# Shaping an antibody Fv against the B5 domain of *Helicobacter pylori* phenylalanine-tRNA ligase

How do you grip a surface that mixes acidic helices, exposed loop backbone and hydrophobic side chains? Covering the greasy parts pays, but each polar group stripped of water needs a new partner. That is the problem at this site on the B5 domain of the *H. pylori* phenylalanine-tRNA ligase beta subunit.

Target sequence: LKDRTLTFQLEDITEILGLAVEKEKIQGILKNLGFKVSVKEPNSKPQILEVIAPNFRHDIKTIQDIAEEILRFVGIDNLVS

Starting Fv: VH: QVQLQESGPGLVKPSETLSLTCTVSGFSVGDYVHHWVRQAPGKGLEWLGVINILRYAFYNTPFTSRLTISVDTSKNQFSLKLSSVTAADTAVYYCARYSPGSLAHWGQGTLVTVSS VL: EIVLTQSPDFQSVTPKEKVTITCRASQSSSKPVHWYQQKPDQSPKLLIKHTSKLESGIPSRFSGSGSGTDFTLTINSLEAEDAATYYCQQASYDGITFGQGTKLEIK

In silico complex, binder last:
């Protein structure tokens, strides 16, 4: 099994979640979950994130899956699902 | 062309549930994040809550026990229910579509009066 | 929780003058502020997004600036149609906060 790589703009996460989450917090959450996170072409605009999911995370296939992981760990008191 | 339109009863009795629907056109409701905002007569804007593309809802703290926001993709609508209303809930209610960080598209608003 | 405090609450203004409205956040952050105009019996209208970016269709006499806790909306040559209530807004992962509003009236 190979690790899955996902590439997206930071703004794509905020468009899915509807909440403003800082880049550093997104990176920190994903790194703590075992994802490898890097900025592709750091001088490009908009900045593009590359996220590598561990191969045992079969549930991570799309950017929406990444957004859901971020949402679970942001610590929002009023979250309802 | 992006449009949002609120609908629902203009008069609600105290202690009952206020129920509003926002019908959207020019886009699929499930593809965007949506907010509800209200404005009591002569007062400022008050954020009520949001429902995101993943169908998770977040509510402003005073409303967490009374407010439900939901989406119906088959009707291209999203809705607000506010239970146990009092006169303090009399306001114009707006639905809005999120644009990262801000609200670029608003409905025209609907006045809901809570009165016996 | 972030509170946005606008100043002034109300101002009577003369056409063609420069008008400045301030918005102060209770906490410093890197988050931008957005500005809305609301005329009587109308929905709010987005004027400025991301602190300083003019929304499409908005006259260039409007501008925004600021950072940290202090943000401003400037109208550089007030026109009679600019009489309205103005709101600042900030978003976080906790939701959206609006300022209390600033009402501008024409003398």
């Amino acid at each position: 099994l190979k690790d899955r790589t996902l590439t997206f703009q930071l703004e794509d996460i905020t468009e899915i979640l509807g909440l403003a989450v800082e880049k550093e917090k997104i990176q920190g959450i994903l790194k703590n979950l075992g994802f490898k996170v890097s900025v592709k072409e750091p001088n490009s605009k908009p900045q593009i994130l590359e996220v590598i999911a561990p191969n045992f995370r079969h549930d991570i296939k799309t950017i929406q899956d990444i957004a859901e992981e971020i949402l679970r760990f942001v610590g929002i008191d009023n979250l309802v699902s | 062309q992006v449009q949002l339109q609120e609908s629902g009863p203009g008069l609600v009795k105290p202690s009952e549930t206020l129920s509003l629907t926002c019908t959207v056109s020019g886009f699929s409701v499930g593809d965007y994040v949506h907010h509800w905002v209200r404005q009591a007569p002569g007062k400022g804007l008050e954020w009520l809550g949001v429902i995101n593309i993943l169908r998770y809802a977040f509510y402003n703290t005073p409303f967490t026990s009374r407010l439900t926001i939901s989406v119906d993709t088959s009707k291209n609508q999203f809705s607000l229910k506010l239970s146990s209303v009092t006169a303090a809930d009399t306001a114009v209610y707006y639905c809005a579509r999120y644009s990262p960080g801000s609200l670029a598209h608003w409905g025209q608003g609907t006045l809901v009066t809570v009165s016996s | 929780e972030i509170v946005l405090t606008q100043s002034p609450d109300f101002q009577s203004v003369t056409p063609k003058e420069k008008v400045t409205i301030t918005c102060r956040a209770s906490q410093s952050s890197s988050k931008p502020v957005h500005w809305y105009q609301q005329k009587p019996d109308q929905s709010p209208k987005l004027l400025i997004k991301h602190t300083s970016k003019l929304e499409s269709g908005i006259p260039s006499r409007f501008s925004g600036s600021g950072s940290g806790t202090d943000f401003t909306l400037t109208i550089n040559s007030l026109e009679a149609e600019d009489a309205a209530t103005y709101y600042c807004q900030q978003a976080s992962y906790d939701g959206i906060t609006f300022g209390q509003g600033t009402k501008l009236e024409i003398k």

All structures and effects here come from a structure prediction model rather than measurement, so real binding may differ. Numbering runs sequentially along each chain, not by an antibody scheme. Fv residues are labelled heavy or light. Each round modifies the reference, meaning the best design so far, and is compared with it.

## Round 1: light K31->H

Light K31, in CDR-L1, forms a salt bridge with target E22. With histidine there, predicted affinity is about the same, and the starting design remains the reference.

The ring lies against target A20, V21 and E22, so added packing may offset the lost charge pair.

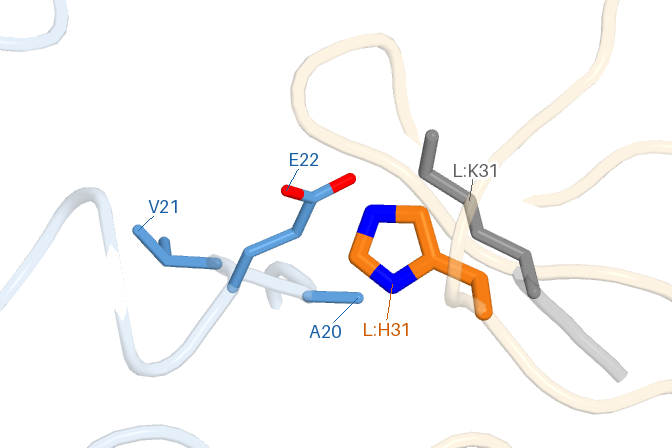
Light K31->H beside target A20, V21 and E22, with the old side chain gray, the new one orange and target residues blue. Throughout, dashed lines are the polar contacts of just the one model drawn; only those that persist from model to model count as bonds in the text.

## Round 2: heavy N52->W

Heavy N52, in CDR-H2, rests against target L17 and hydrogen-bonds to its backbone. The tryptophan variant is predicted to bind worse, so asparagine stays.

No reliable pose emerges. Plausibly, the bulky indole cannot reproduce the small amide's hydrogen bond.

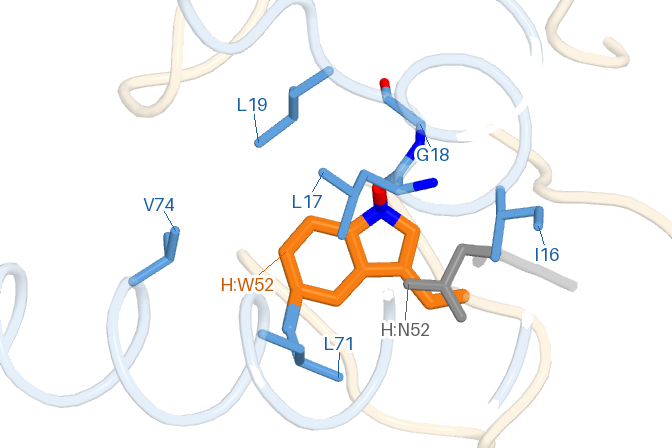
Heavy N52->W with target I16, L17, G18 and L19.

## Round 3: light Y93->E

Light Y93, in CDR-L3, touches target V74 and shares a backbone hydrogen bond with target A20. Predicted affinity rises with glutamate, and this variant becomes the reference.

Both contacts survive, and a new salt bridge to target K25 probably explains the gain. Elsewhere, light K31 picks up target A20, while heavy Y56 loses touch with target S81 and heavy A57 loses its backbone bond to target V80.

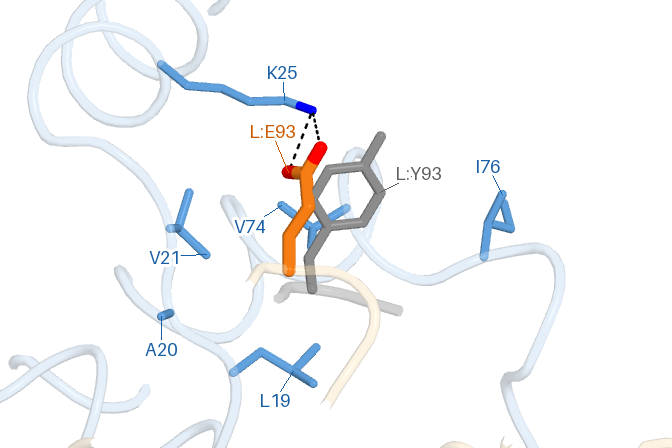
Light Y93->E near target A20, K25 and V74.

## Round 4: heavy L54->F

Heavy L54, in CDR-H2, nestles among target I16, Q64, A67 and E68, all on helices. Phenylalanine is predicted to be severely damaging and is dropped.

The model cannot place this variant with confidence. A broad, rigid ring may be too much for the space between the helices.

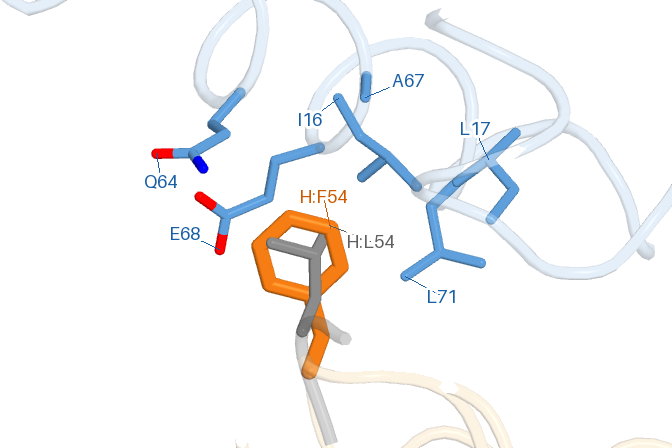
Heavy L54->F among target I16, Q64, A67 and E68.

## Round 5: light G95->N

Light G95, in CDR-L3, only grazes target L19. The predicted effect of asparagine is negative, so the reference keeps glycine.

Asparagine grazes the same residue, and the contacts do not explain the loss. The loop may need a backbone conformation that comes more easily to glycine.

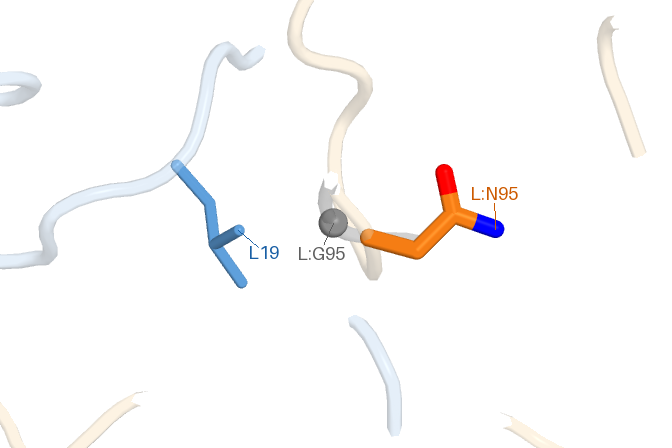
Light G95->N next to target L19.

## Round 6: heavy A57->G

Heavy A57, in CDR-H2, currently just brushes target V80. Removing its methyl group is predicted to be tolerated, without gain, and the reference stands.

Glycine has no persistent target contact, and light K31 slips off target A20. The methyl apparently contributes little.

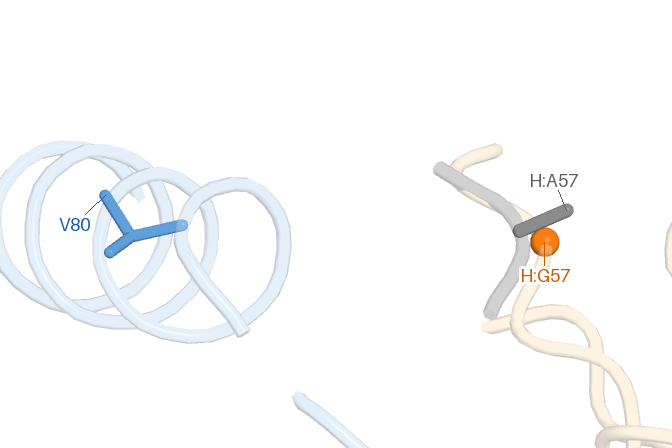
Heavy A57->G beside target V80.

## Round 7: heavy N52->L

Leucine replaces heavy N52, the hydrogen-bond partner of the target L17 backbone. Predicted affinity falls steeply, and the swap is discarded.

There is no trustworthy pose to inspect. Leucine is near asparagine in size yet fares worse than tryptophan, so bulk alone is an unlikely explanation. Both swaps remove the amide, possibly leaving target backbone buried without a partner.

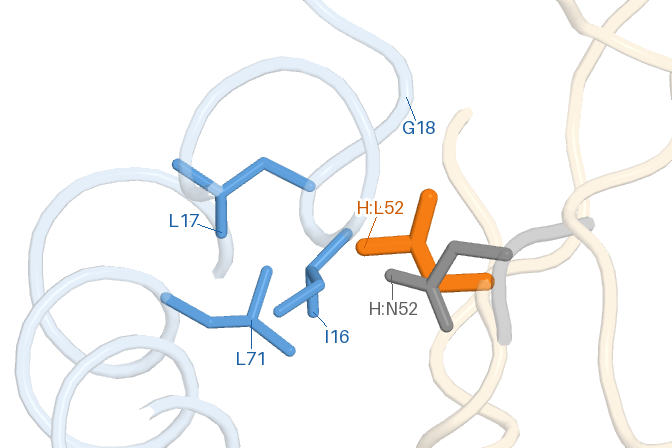
Heavy N52->L with target I16, L17, G18 and L71.

## Round 8: heavy Y56->F

Heavy Y56, in CDR-H2, hydrogen-bonds to target E68 and leans on target L71. The predicted effect of phenylalanine is neutral, so tyrosine remains.

The ring still meets target L71, but the hydrogen bond is gone. That bond may be worth little more than the bonds to water it replaces.

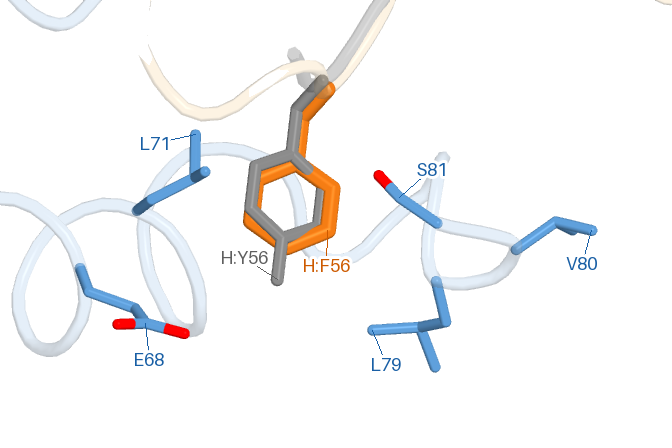
Heavy Y56->F near target E68, L71 and L79.

## Round 9: light E93->L

Light E93 pairs with target K25, touches target V74 and holds the backbone of target A20. Leucine is predicted to destabilize the complex, and glutamate is retained.

Leucine keeps the backbone bond and still touches target K25, but loses the salt bridge and the target V74 contact. With glutamate ahead of both tyrosine and leucine, negative charge looks like the useful feature.

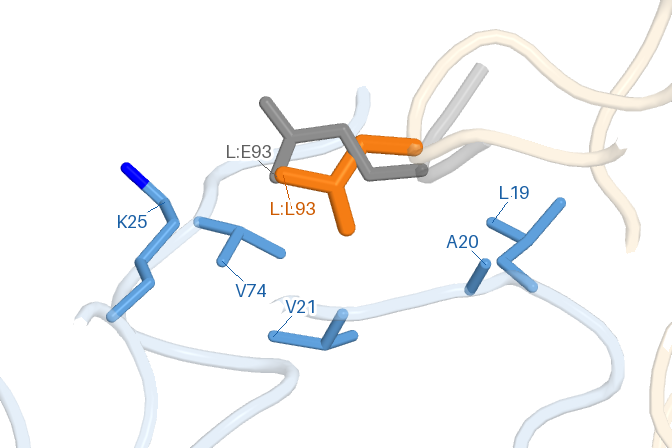
Light E93->L near target A20, K25 and V74.

## Round 10: heavy R55->L

Heavy R55 sits in CDR-H2 without any lasting contact with the target. The leucine variant is predicted to bind about equally well and is not carried forward.

Leucine does not engage the target either, which probably explains the indifference.

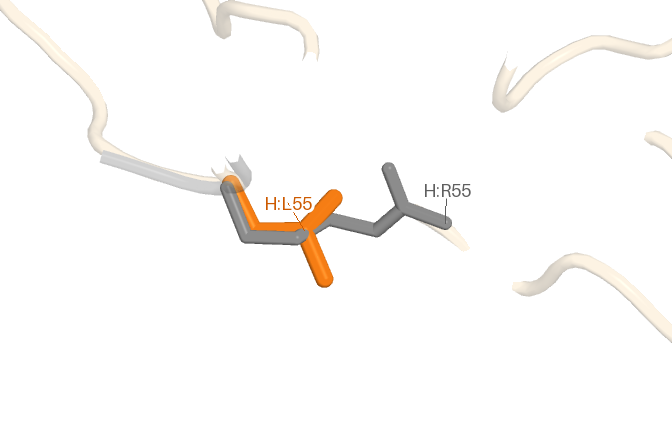
Heavy R55->L, with no target residue close enough to draw.

## Round 11: light K31->L

Light K31 now touches target A20 as well as forming its salt bridge with target E22. Leucine is predicted to be advantageous and joins the reference.

It lies against both residues, while the backbone of neighboring light S30 gains a hydrogen bond to target E22. As with histidine, the salt bridge seems dispensable. Leucine may do better by supplying nonpolar packing while the carboxylate finds another partner.

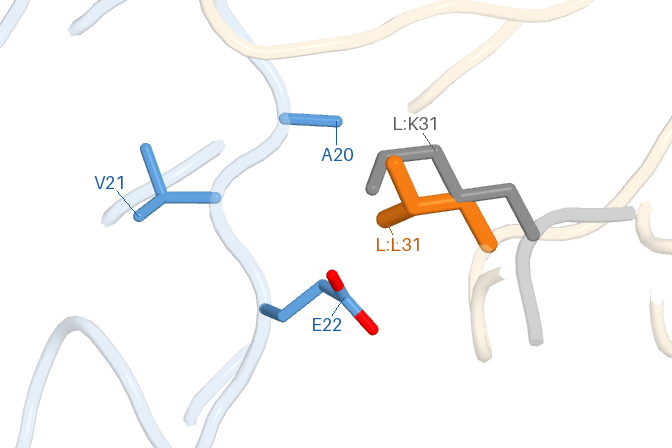
Light K31->L beside target A20, V21 and E22.

## Round 12: heavy P100->Y

Heavy P100, in CDR-H3, rests on target E15. Tyrosine is predicted to stabilize the complex, giving a new reference.

It covers target E11 and E15, hydrogen-bonds to target D12, and bonds to target E15 through its backbone. Heavy Y98 and S99 gain hydrogen bonds to target T14 and E15 respectively, and heavy F58 reaches target N78. Proline lacks a backbone NH, so the benefit may come from offering this acidic helix a donor as well as a larger ring.

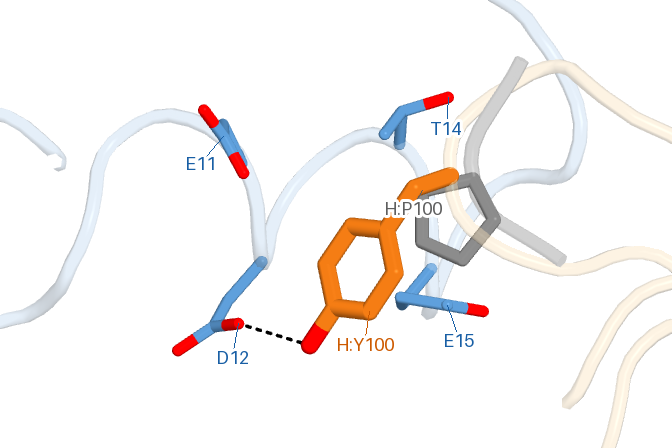
Heavy P100->Y with target E11, D12, T14 and E15.

## Round 13: heavy V33->A and heavy Y98->N

Heavy V33 (CDR-H1) and heavy Y98 (CDR-H3) both touch target G18, and the tyrosine also contacts and hydrogen-bonds to target T14. The predicted effect of the paired swaps is positive, and both enter the reference.

Heavy A33 only skims target E15 through G18, while heavy N98 hydrogen-bonds to target E15 and the target T14 backbone. Heavy L54 gains contact with target A67, but heavy S99 and Y100 lose their bonds to target E15 and D12 respectively. Smaller side chains may let this stretch settle closer, though neither swap can be credited alone.

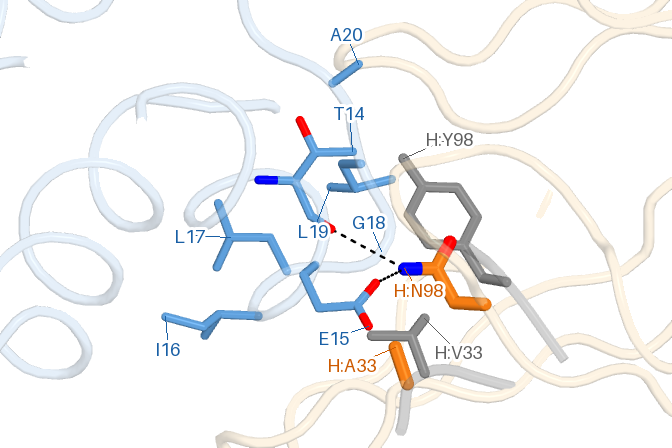
Heavy V33->A and heavy Y98->N along target T14 through A20.

## Round 14: heavy L54->I

Heavy L54, seated against target I16, Q64, A67 and E68, becomes its isomer isoleucine. Predicted affinity holds roughly level, leaving the reference unchanged.

Isoleucine trades target A67 for L17. Heavy H35 meets target G18, and heavy F58 leaves target L71. Set beside phenylalanine, this suggests the space accepts different branching at leucine's volume.

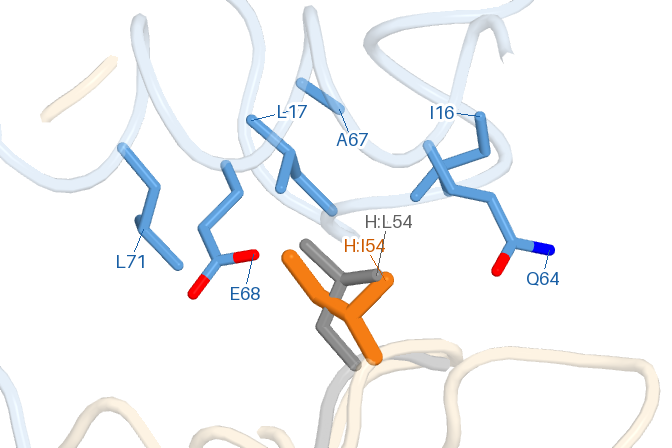
Heavy L54->I among target I16, L17, Q64 and E68.

## Round 15: heavy A57->L

In the current reference, heavy A57 again shares a backbone hydrogen bond with target V80. Leucine is predicted to be tolerated but no better, so alanine stays.

Leucine keeps that bond and adds packing against target V80, while the heavy Y59 backbone and heavy T61 gain hydrogen bonds to target N78. The extra contacts bring no evident benefit. As with glycine, side-chain identity seems to matter little here.

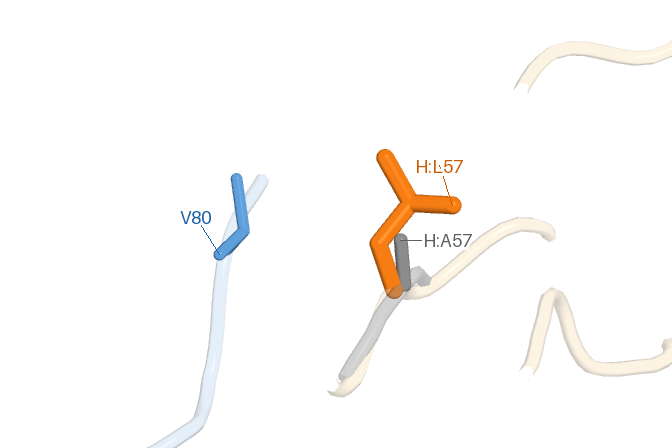
Heavy A57->L beside target V80.

## The best design and what the predictions favor

The reference from round 13 ranks highest and is predicted to bind far better than the start. It carries light Y93->E, light K31->L, heavy P100->Y, heavy V33->A and heavy Y98->N.

Final Fv: VH: QVQLQESGPGLVKPSETLSLTCTVSGFSVGDYAHHWVRQAPGKGLEWLGVINILRYAFYNTPFTSRLTISVDTSKNQFSLKLSSVTAADTAVYYCARNSYGSLAHWGQGTLVTVSS VL: EIVLTQSPDFQSVTPKEKVTITCRASQSSSLPVHWYQQKPDQSPKLLIKHTSKLESGIPSRFSGSGSGTDFTLTINSLEAEDAATYYCQQASEDGITFGQGTKLEIK

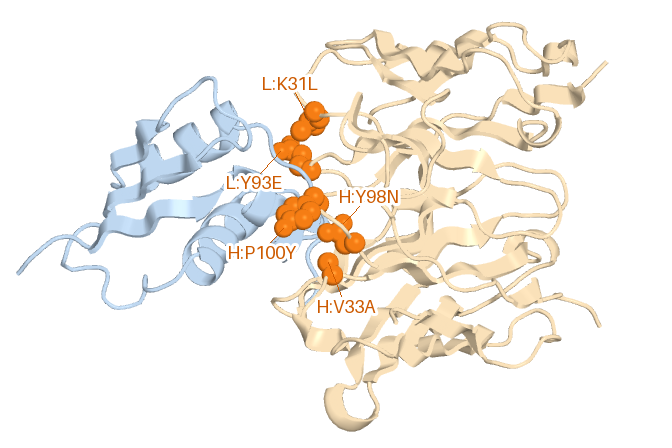
The final complex, with the target pale blue, the Fv pale orange and side chains that differ from the start as orange spheres.

CDR-H2 carries the core of the modelled interface. The predictions favor a small amide at heavy 52 for the target L17 backbone, and leucine or isoleucine at heavy 54 between the helices. Either tyrosine or phenylalanine serves at heavy 56 against target L71. Heavy F58 and Y59 cover nearby hydrophobic residues, although neither is varied. Backbone bonds tie heavy I53 to target I16, heavy A57 to target V80, and light S92 and E93 to target A20.

Around that core, the predictions favor glutamate at light 93 for target K25, leucine at light 31 over target A20 and E22, and tyrosine at heavy 100 against the acidic helix. Alanine at heavy 33 and asparagine at heavy 98 are favored as a pair, while heavy 55 and 57 tolerate the swaps tried. The changes to avoid, by prediction, are a hydrophobic residue at heavy 52, an aromatic ring at heavy 54, loss of the charge at light 93, and asparagine in place of light G95.